Antibody Fv design against a Pseudomonadota carrier domain

The target was a carrier domain-containing protein from Pseudomonadota, possibly one domain of a longer chain.

Target sequence: MDKIRAFIEEQFLVEFDDDDFPEDTNLFKEGVMDSFGYVQLCRFLEREFAITFTEAEMTGNVLVSLSQIRDTVAAKLKQNG

Starting Fv: VH: EVQLLESGGGLVQPGGSLRLSCAASGFTFSIYALSWVRQAPGKGLELVSDIQGLGILGATYYSDSVKDRFTISRDDSKNTLYLQMNSLRAEDTAVYYCTVILFGYLYYWGQGTLVTVSS VL: DIQLTQSPSSLSASVGDRVTITCRASQSRYKNRRNVVHWYQQKPGKAPKLLIYRDSNLQSGVPSRFSGSGSGTDFTLTISSLQPEDFATYYCQHSGGRYSTFGGGTKVEIK

Predicted structure:
Amino acid sequence: MDKIRAFIEEQFLVEFDDDDFPEDTNLFKEGVMDSFGYVQLCRFLEREFAITFTEAEMTGNVLVSLSQIRDTVAAKLKQNG
Amino acid sequence: EVQLLESGGGLVQPGGSLRLSCAASGFTFSIYALSWVRQAPGKGLELVSDIQGLGILGATYYSDSVKDRFTISRDDSKNTLYLQMNSLRAEDTAVYYCTVILFGYLYYWGQGTLVTVSS
Amino acid sequence: DIQLTQSPSSLSASVGDRVTITCRASQSRYKNRRNVVHWYQQKPGKAPKLLIYRDSNLQSGVPSRFSGSGSGTDFTLTISSLQPEDFATYYCQHSGGRYSTFGGGTKVEIK
Repeated sequence: MDKIRAFIEEQFLVEFDDDDFPEDTNLFKEGVMDSFGYVQLCRFLEREFAITFTEAEMTGNVLVSLSQIRDTVAAKLKQNG
Repeated sequence: EVQLLESGGGLVQPGGSLRLSCAASGFTFSIYALSWVRQAPGKGLELVSDIQGLGILGATYYSDSVKDRFTISRDDSKNTLYLQMNSLRAEDTAVYYCTVILFGYLYYWGQGTLVTVSS
Repeated sequence: DIQLTQSPSSLSASVGDRVTITCRASQSRYKNRRNVVHWYQQKPGKAPKLLIYRDSNLQSGVPSRFSGSGSGTDFTLTISSLQPEDFATYYCQHSGGRYSTFGGGTKVEIK
């Protein structure tokens, strides 16, 4: 799970902080993440956690914050597990 | 090889409308954010509008100068970006560029299409 | 949001000169995000093209005489030995906020 934060911080040049840039920040709305970056993040998650997103999940289930992304990965791991 | 070809520019009277198109090829169009950037004669660059890929709802932006008059859209089945321009004004006179966004920078640019708004 | 002030607005230099163009951001951060600056070259009658992305990374195919540096509010584009084909206008662009903003441009003329 810390790997997700590290990837986002490195890829998008941000630093999460409880006061100024909290983990529930909407990364699309704030202009942090574009759709190409989102695809790269999803591919990283699939590889790192051995999970698979369907096309519908990737295109219809927009994950807009670090906290939501962690919750989705955790849910995917329970389905596999 | 990436190609972006703008079309639909021309001479139009104030209050008129134009629709710009940008035909794209050589990359997976649907996953990239795209933008329109304009340049008035002898002036600098101005972001007009951008739109995210993957059908992300509500993920469009408009500069204050064009908000409520211009509409950005994309058709991923045709690899085409659009700009519908309504209620055109003289200050909208510019070359309009289609661009591909990658991590916030404008990676590819079309050659532009000229819009002239004059009575 | 972040505004960029580019200087000088124009300059004249000889072939072989070292040229430095400055881009200054109106504040050091936007919502705990540092400034990230990109650079574009536009030749007369042509579309802009990317030179430098994320402050200092040279785009593929761009000559090594071009370099970018900076942090905080101050960013520079340097041409170490000006060539005749470098006659162009240069723009900086900020992407550390919600959407892109551009500097006003620097026109480089060869004496």

The site spanned helical residues, including F12, F28 and S35 to V39, and loops containing L13 to E15 and G31 to D34. Numbering is sequential along each chain; binder residues carry VH or VL, and unlabelled residues are the target's. All structures and binding outcomes here were computed, not measured. Each trial was compared with the template, the best design up to that point.

Trial 1 made VH G53→T + L54→H + I101→L. VH G53 had hydrogen-bonded to S35 through its backbone, VH L54 lay against S35 and Y38, and VH I101 grazed D34. The swaps were predicted to destabilize the complex greatly. The threonine added a bond to S35, but VH I31 and VH A33 lost theirs, suggesting crowding where glycine had left room.

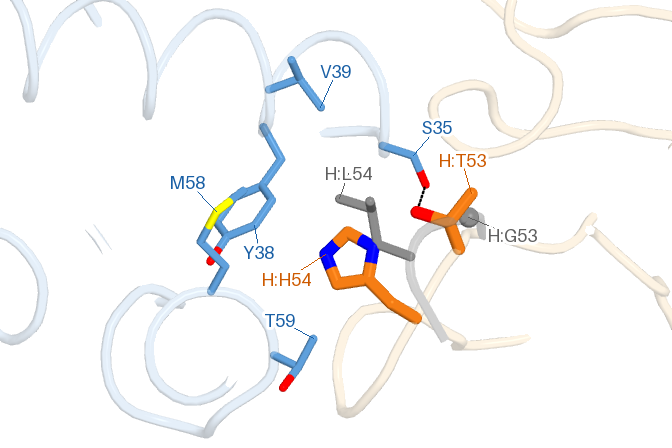
VH L54→H + G53→T near S35, Y38 and T59, with old side chains gray, new ones orange and target residues blue. Only one of the repeated predictions is pictured each time, with dashes for its possible hydrogen bonds; the text goes by what most predictions agree on, which may be fewer bonds.

Trial 2 combined VH A33→N + L102→Y + F103→N + VL V36→W. Previously, VH A33 bonded to S35, VH L102 touched F36, VH F103 nestled among Q11, F12, F36 and G37, and VL V36 met L13. Expected affinity fell sharply. VH N103 kept only a backbone bond to D34, so lost aromatic packing probably contributed.

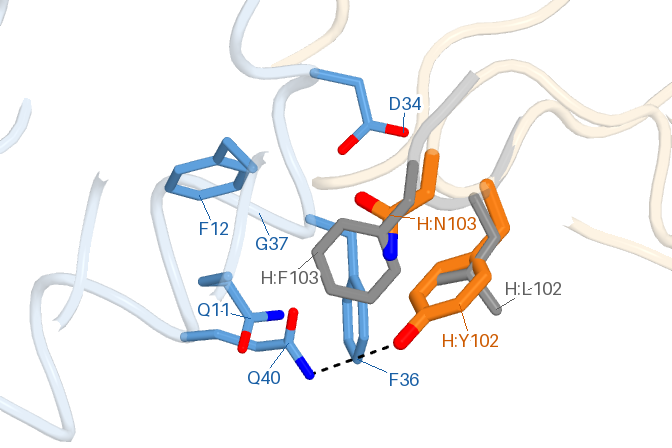
VH F103→N + L102→Y near F12, F36 and G37.

Trial 3 tested VH Y32→N + I101→N + VL G97→N. The tyrosine had rested on F36, while the other two only brushed the target. Predicted affinity was essentially unchanged, and the template stayed. VH N32 barely reached F36, while VH Q52 gained a bond to S35, perhaps in compensation.

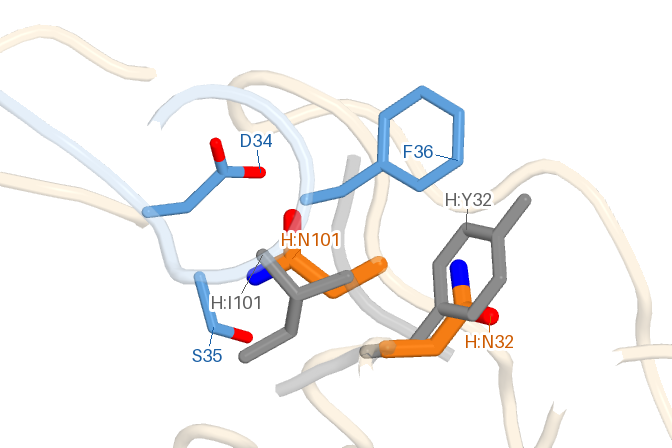
VH Y32→N + I101→N beside D34, S35 and F36.

Trial 4 introduced VH Y32→H + L54→R + I56→V, where the old residues had touched F36, S35 and Y38, and F28 and S35, respectively. A large drop in affinity was expected. The histidine retained F36, but the arginine only skimmed E55 and the valine reached just F28, apparently leaving S35 and Y38 less covered.

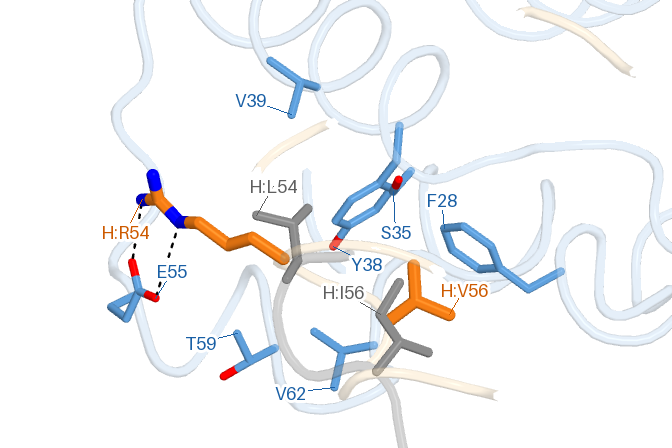
VH I56→V + L54→R near F28, S35, Y38 and E55.

Trial 5 made VH I31→L + VL K31→R + R98→K. VH I31 had lain on F36 and V39, VL K31 paired with E30, and VL R98 bonded to the K29 backbone. These swaps were predicted to destabilize the complex. The arginine kept the salt bridge and added a bond to D20, but the leucine's packing and the K29 bond disappeared, possibly outweighing that gain.

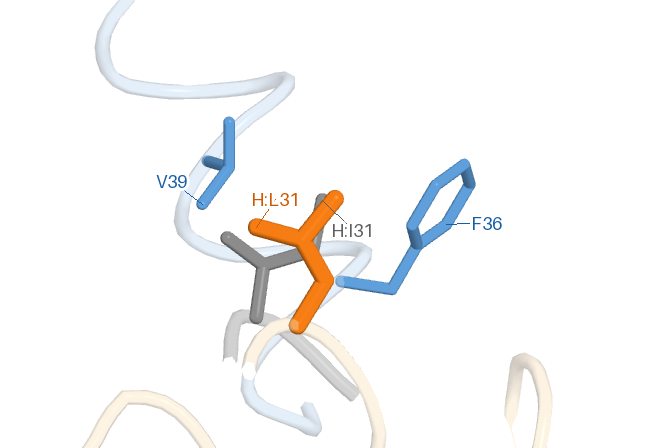
VH I31→L beside F36 and V39.

Trial 6 brought in VH F103→Y + G104→Y + VL Y30→R. The phenylalanine had occupied the patch around F12 and F36, the glycine grazed D34, and the tyrosine had no lasting contact. The set was expected to enhance affinity and became the template. VH Y103 retained most of the packing, while VH Y104 spread over G31 to D34 and bonded to M33 and D34. That added coverage may have helped; VL R30 made no stable contact.

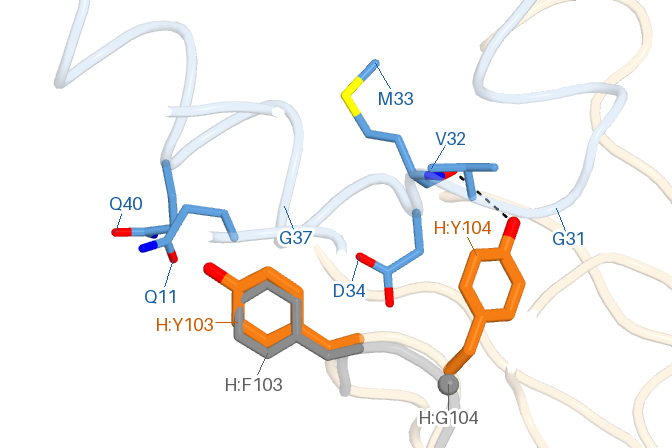
VH F103→Y + G104→Y near Q11, G31 to D34 and G37.

Trial 7 tried VH Y104→G + VL R29→I + R33→I. The tyrosine had covered G31 to D34, and the arginines formed salt bridges with E15 and E30, respectively. Predicted stability hardly moved, so the template was kept. Despite the lost ring and salt bridges, VL I33 settled on F21 and V32, VL K31 paired with D20, and VL R34 engaged L13, which may have balanced the losses.

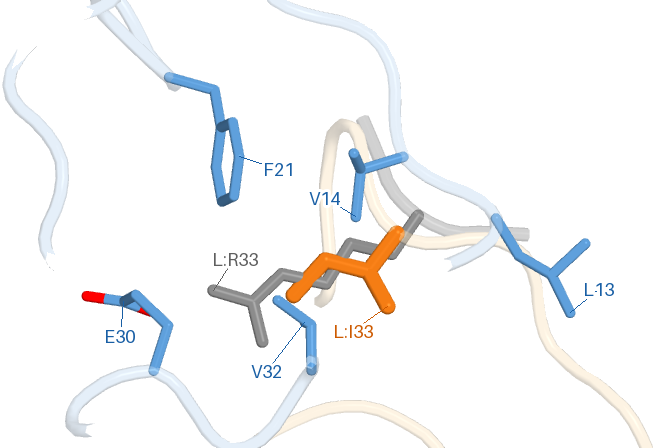
VL R33→I near V14, F21, E30 and V32.

Trial 8 combined VH L102→Y + Y103→T + VL N32→H + R34→Q. The VH pair had shared F36, VL N32 held E15 and F21, and VL R34 barely met L13. The complex was predicted to be far less stable. VL Q34 engaged L13, but VH T103 lost F36 and G37 and VH Y104 left G31 and V32, suggesting disrupted packing across the loop.

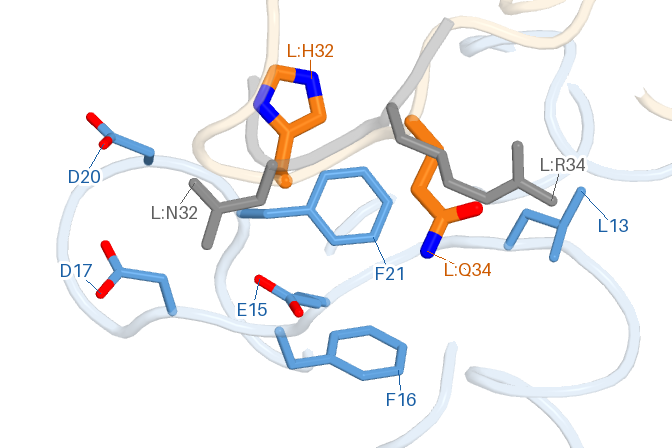
VL N32→H + R34→Q near L13, E15 and F21.

Trial 9 made VH I31→D + Y103→F + Y104→G. The isoleucine had contacted S35, F36 and V39, and the tyrosines covered F12, F36, G37 and G31 to D34. This was expected to reduce affinity greatly. The phenylalanine packed much as before, but the glycine barely touched D34 and the aspartate lost the S35 bond and F36 packing. Unlike in trial 7, little appeared to compensate.

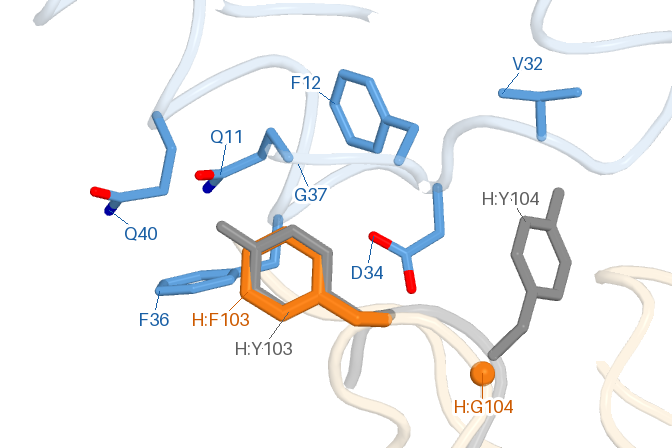
VH Y103→F + Y104→G near F12, V32, D34 and F36.

Trial 10 tested VH G53→I + Y104→D + VL R34→Y, at positions that had bonded to S35, covered G31 to D34 and grazed L13, respectively. Strong destabilization was predicted. VL Y34 engaged L13, but the aspartate abandoned the patch by acidic D34. VH I31 lost its hold on S35 and F36, again hinting at crowding from VH position 53.

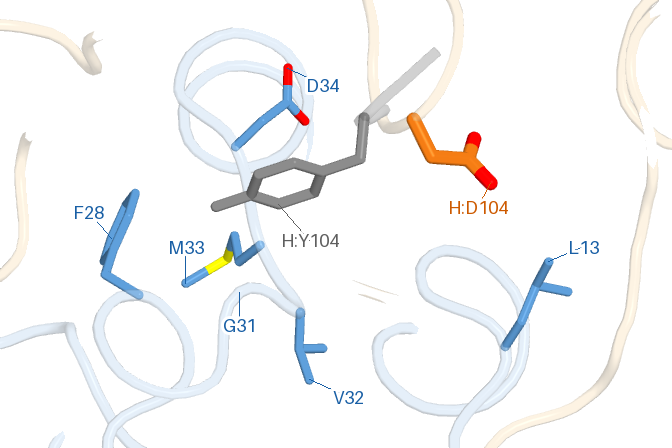
VH Y104→D near L13 and G31 to D34.

Trial 11 introduced VH G55→P + I56→L + VL R33→I. The glycine had no persistent contact, the isoleucine touched F28 and S35, and the arginine met V14, E30 and V32. Predicted to stabilize the complex, all three swaps entered the template. The proline lay on S35, Y38 and V39, the leucine added D34 and Y38, and VL I33 covered F21 and V32. Broader nonpolar packing was a plausible cause.

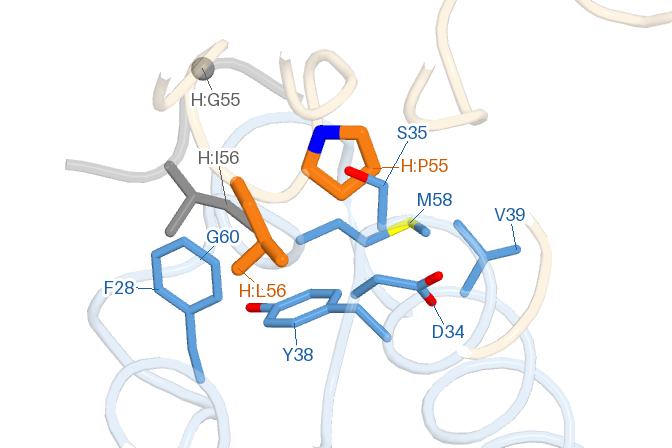
VH I56→L + G55→P near F28, S35, Y38 and V39.

Trial 12 made VH I31→D + L54→K + L57→Q + L102→V. In this template, VH I31 touched only V39, VH L54 had no steady partner, VH L57 met T59 and VH L102 met F36. Expected affinity rose, and the four swaps were carried forward. The lysine formed a salt bridge with E55, and the glutamine bonded to the T59 backbone and touched N61, while the other two kept their contacts. Polar groups probably suited this edge, although arginine at VH position 54 had barely reached E55 in the earlier loop.

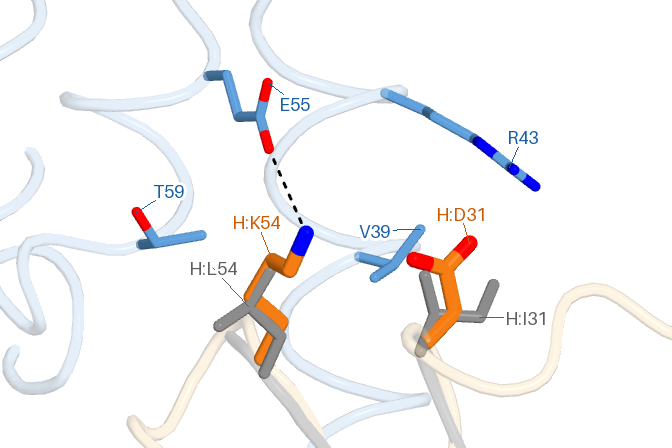
VH I31→D + L54→K near V39, R43, E55 and T59.

Trial 13 combined VH L56→N + Q57→N + A59→Y + VL R34→K. The leucine had spanned F28, D34, S35 and Y38, the glutamine held T59 and N61, the alanine touched F28, and the arginine lay on L13. The swaps were expected to reduce affinity sharply. VH N56 bonded to S35 but lost D34 and Y38, VH N57 lost T59, and VH Y59 found no stable contact. The new bonds seemingly could not replace the lost contacts.

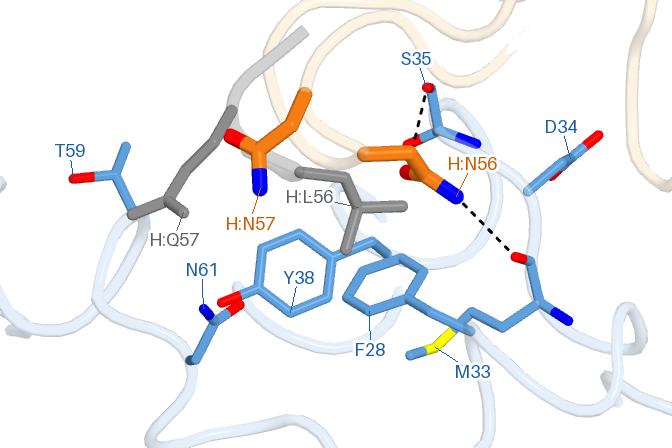
VH L56→N + Q57→N near F28, S35, Y38, T59 and N61.

Trial 14 tried VH P55→F + V102→Y + Y103→K. The proline had rested on S35, Y38 and V39, the valine on F36, and the tyrosine on F12, F36 and G37, with bonds to Q11 and D34. The prediction was a less stable complex. Although the phenylalanine extended to E55, M58 and T59, the lysine retained only F36, a likely cost.

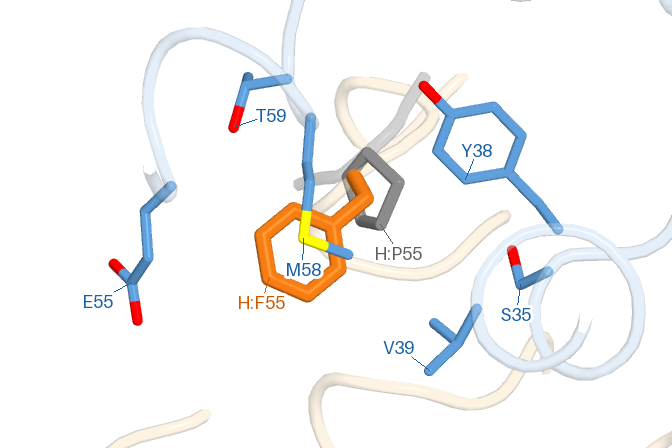
VH P55→F near Y38, V39, M58 and T59.

Trial 15 made VH D31→Y + L56→P + Y103→A + VL R29→L. The old residues had engaged V39, the F28 and Y38 patch, the F12 and F36 patch, and the E30 backbone, respectively. Affinity was expected to fall steeply. VH P56 kept only F28, VH A103 only its D34 bond, and VL L29 nothing lasting. Thinning two packed patches together probably contributed.

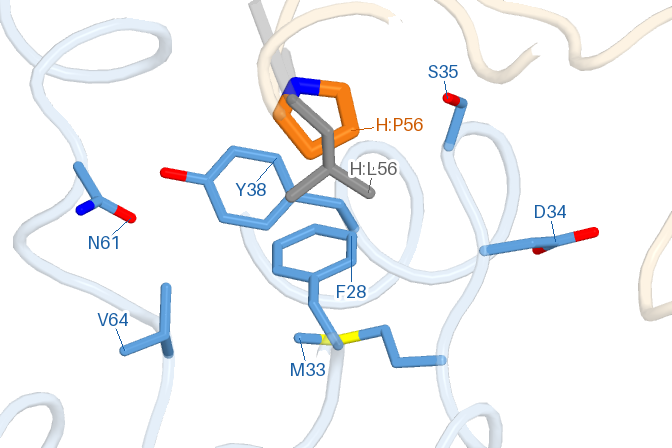
VH L56→P near F28, D34, S35 and Y38.

The best design came from trial 12 and carried the swaps of trials 6, 11 and 12. Its modelled interface was confident, and its predicted affinity was far above that of the start.

Final Fv: VH: EVQLLESGGGLVQPGGSLRLSCAASGFTFSDYALSWVRQAPGKGLELVSDIQGKPLQGATYYSDSVKDRFTISRDDSKNTLYLQMNSLRAEDTAVYYCTVIVYYYLYYWGQGTLVTVSS VL: DIQLTQSPSSLSASVGDRVTITCRASQSRRKNIRNVVHWYQQKPGKAPKLLIYRDSNLQSGVPSRFSGSGSGTDFTLTISSLQPEDFATYYCQHSGGRYSTFGGGTKVEIK

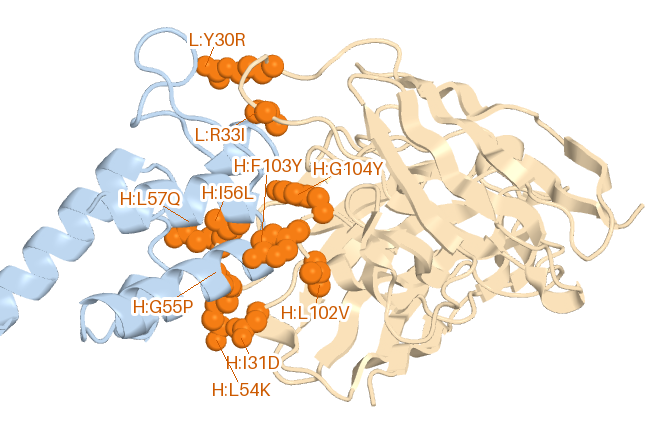
The final complex, with the target pale blue, the binder pale orange and side chains differing from the start as orange spheres.

No swap was tested alone, so these preferences remained inferences. The predictions favored an aromatic at VH position 103 against F12, F36 and G37, with VH Y104 over G31 to D34, although that ring was dispensable in one combination. Around S35, F28 and Y38, they favored tiny VH G53 and nonpolar VH P55 and VH L56, with VH K54 and VH Q57 supplying polar partners for E55 and T59. VL I33 covered F21 and V32, while basic VL R30 and VL K31 met E30 and D20. The predictions argued against branched side chains at VH position 53, smaller or polar ones at VH position 56, and nonaromatic ones at VH position 103. Tyrosine at VH position 102 and aspartate at VH position 104 appeared only in designs with lower predicted affinity.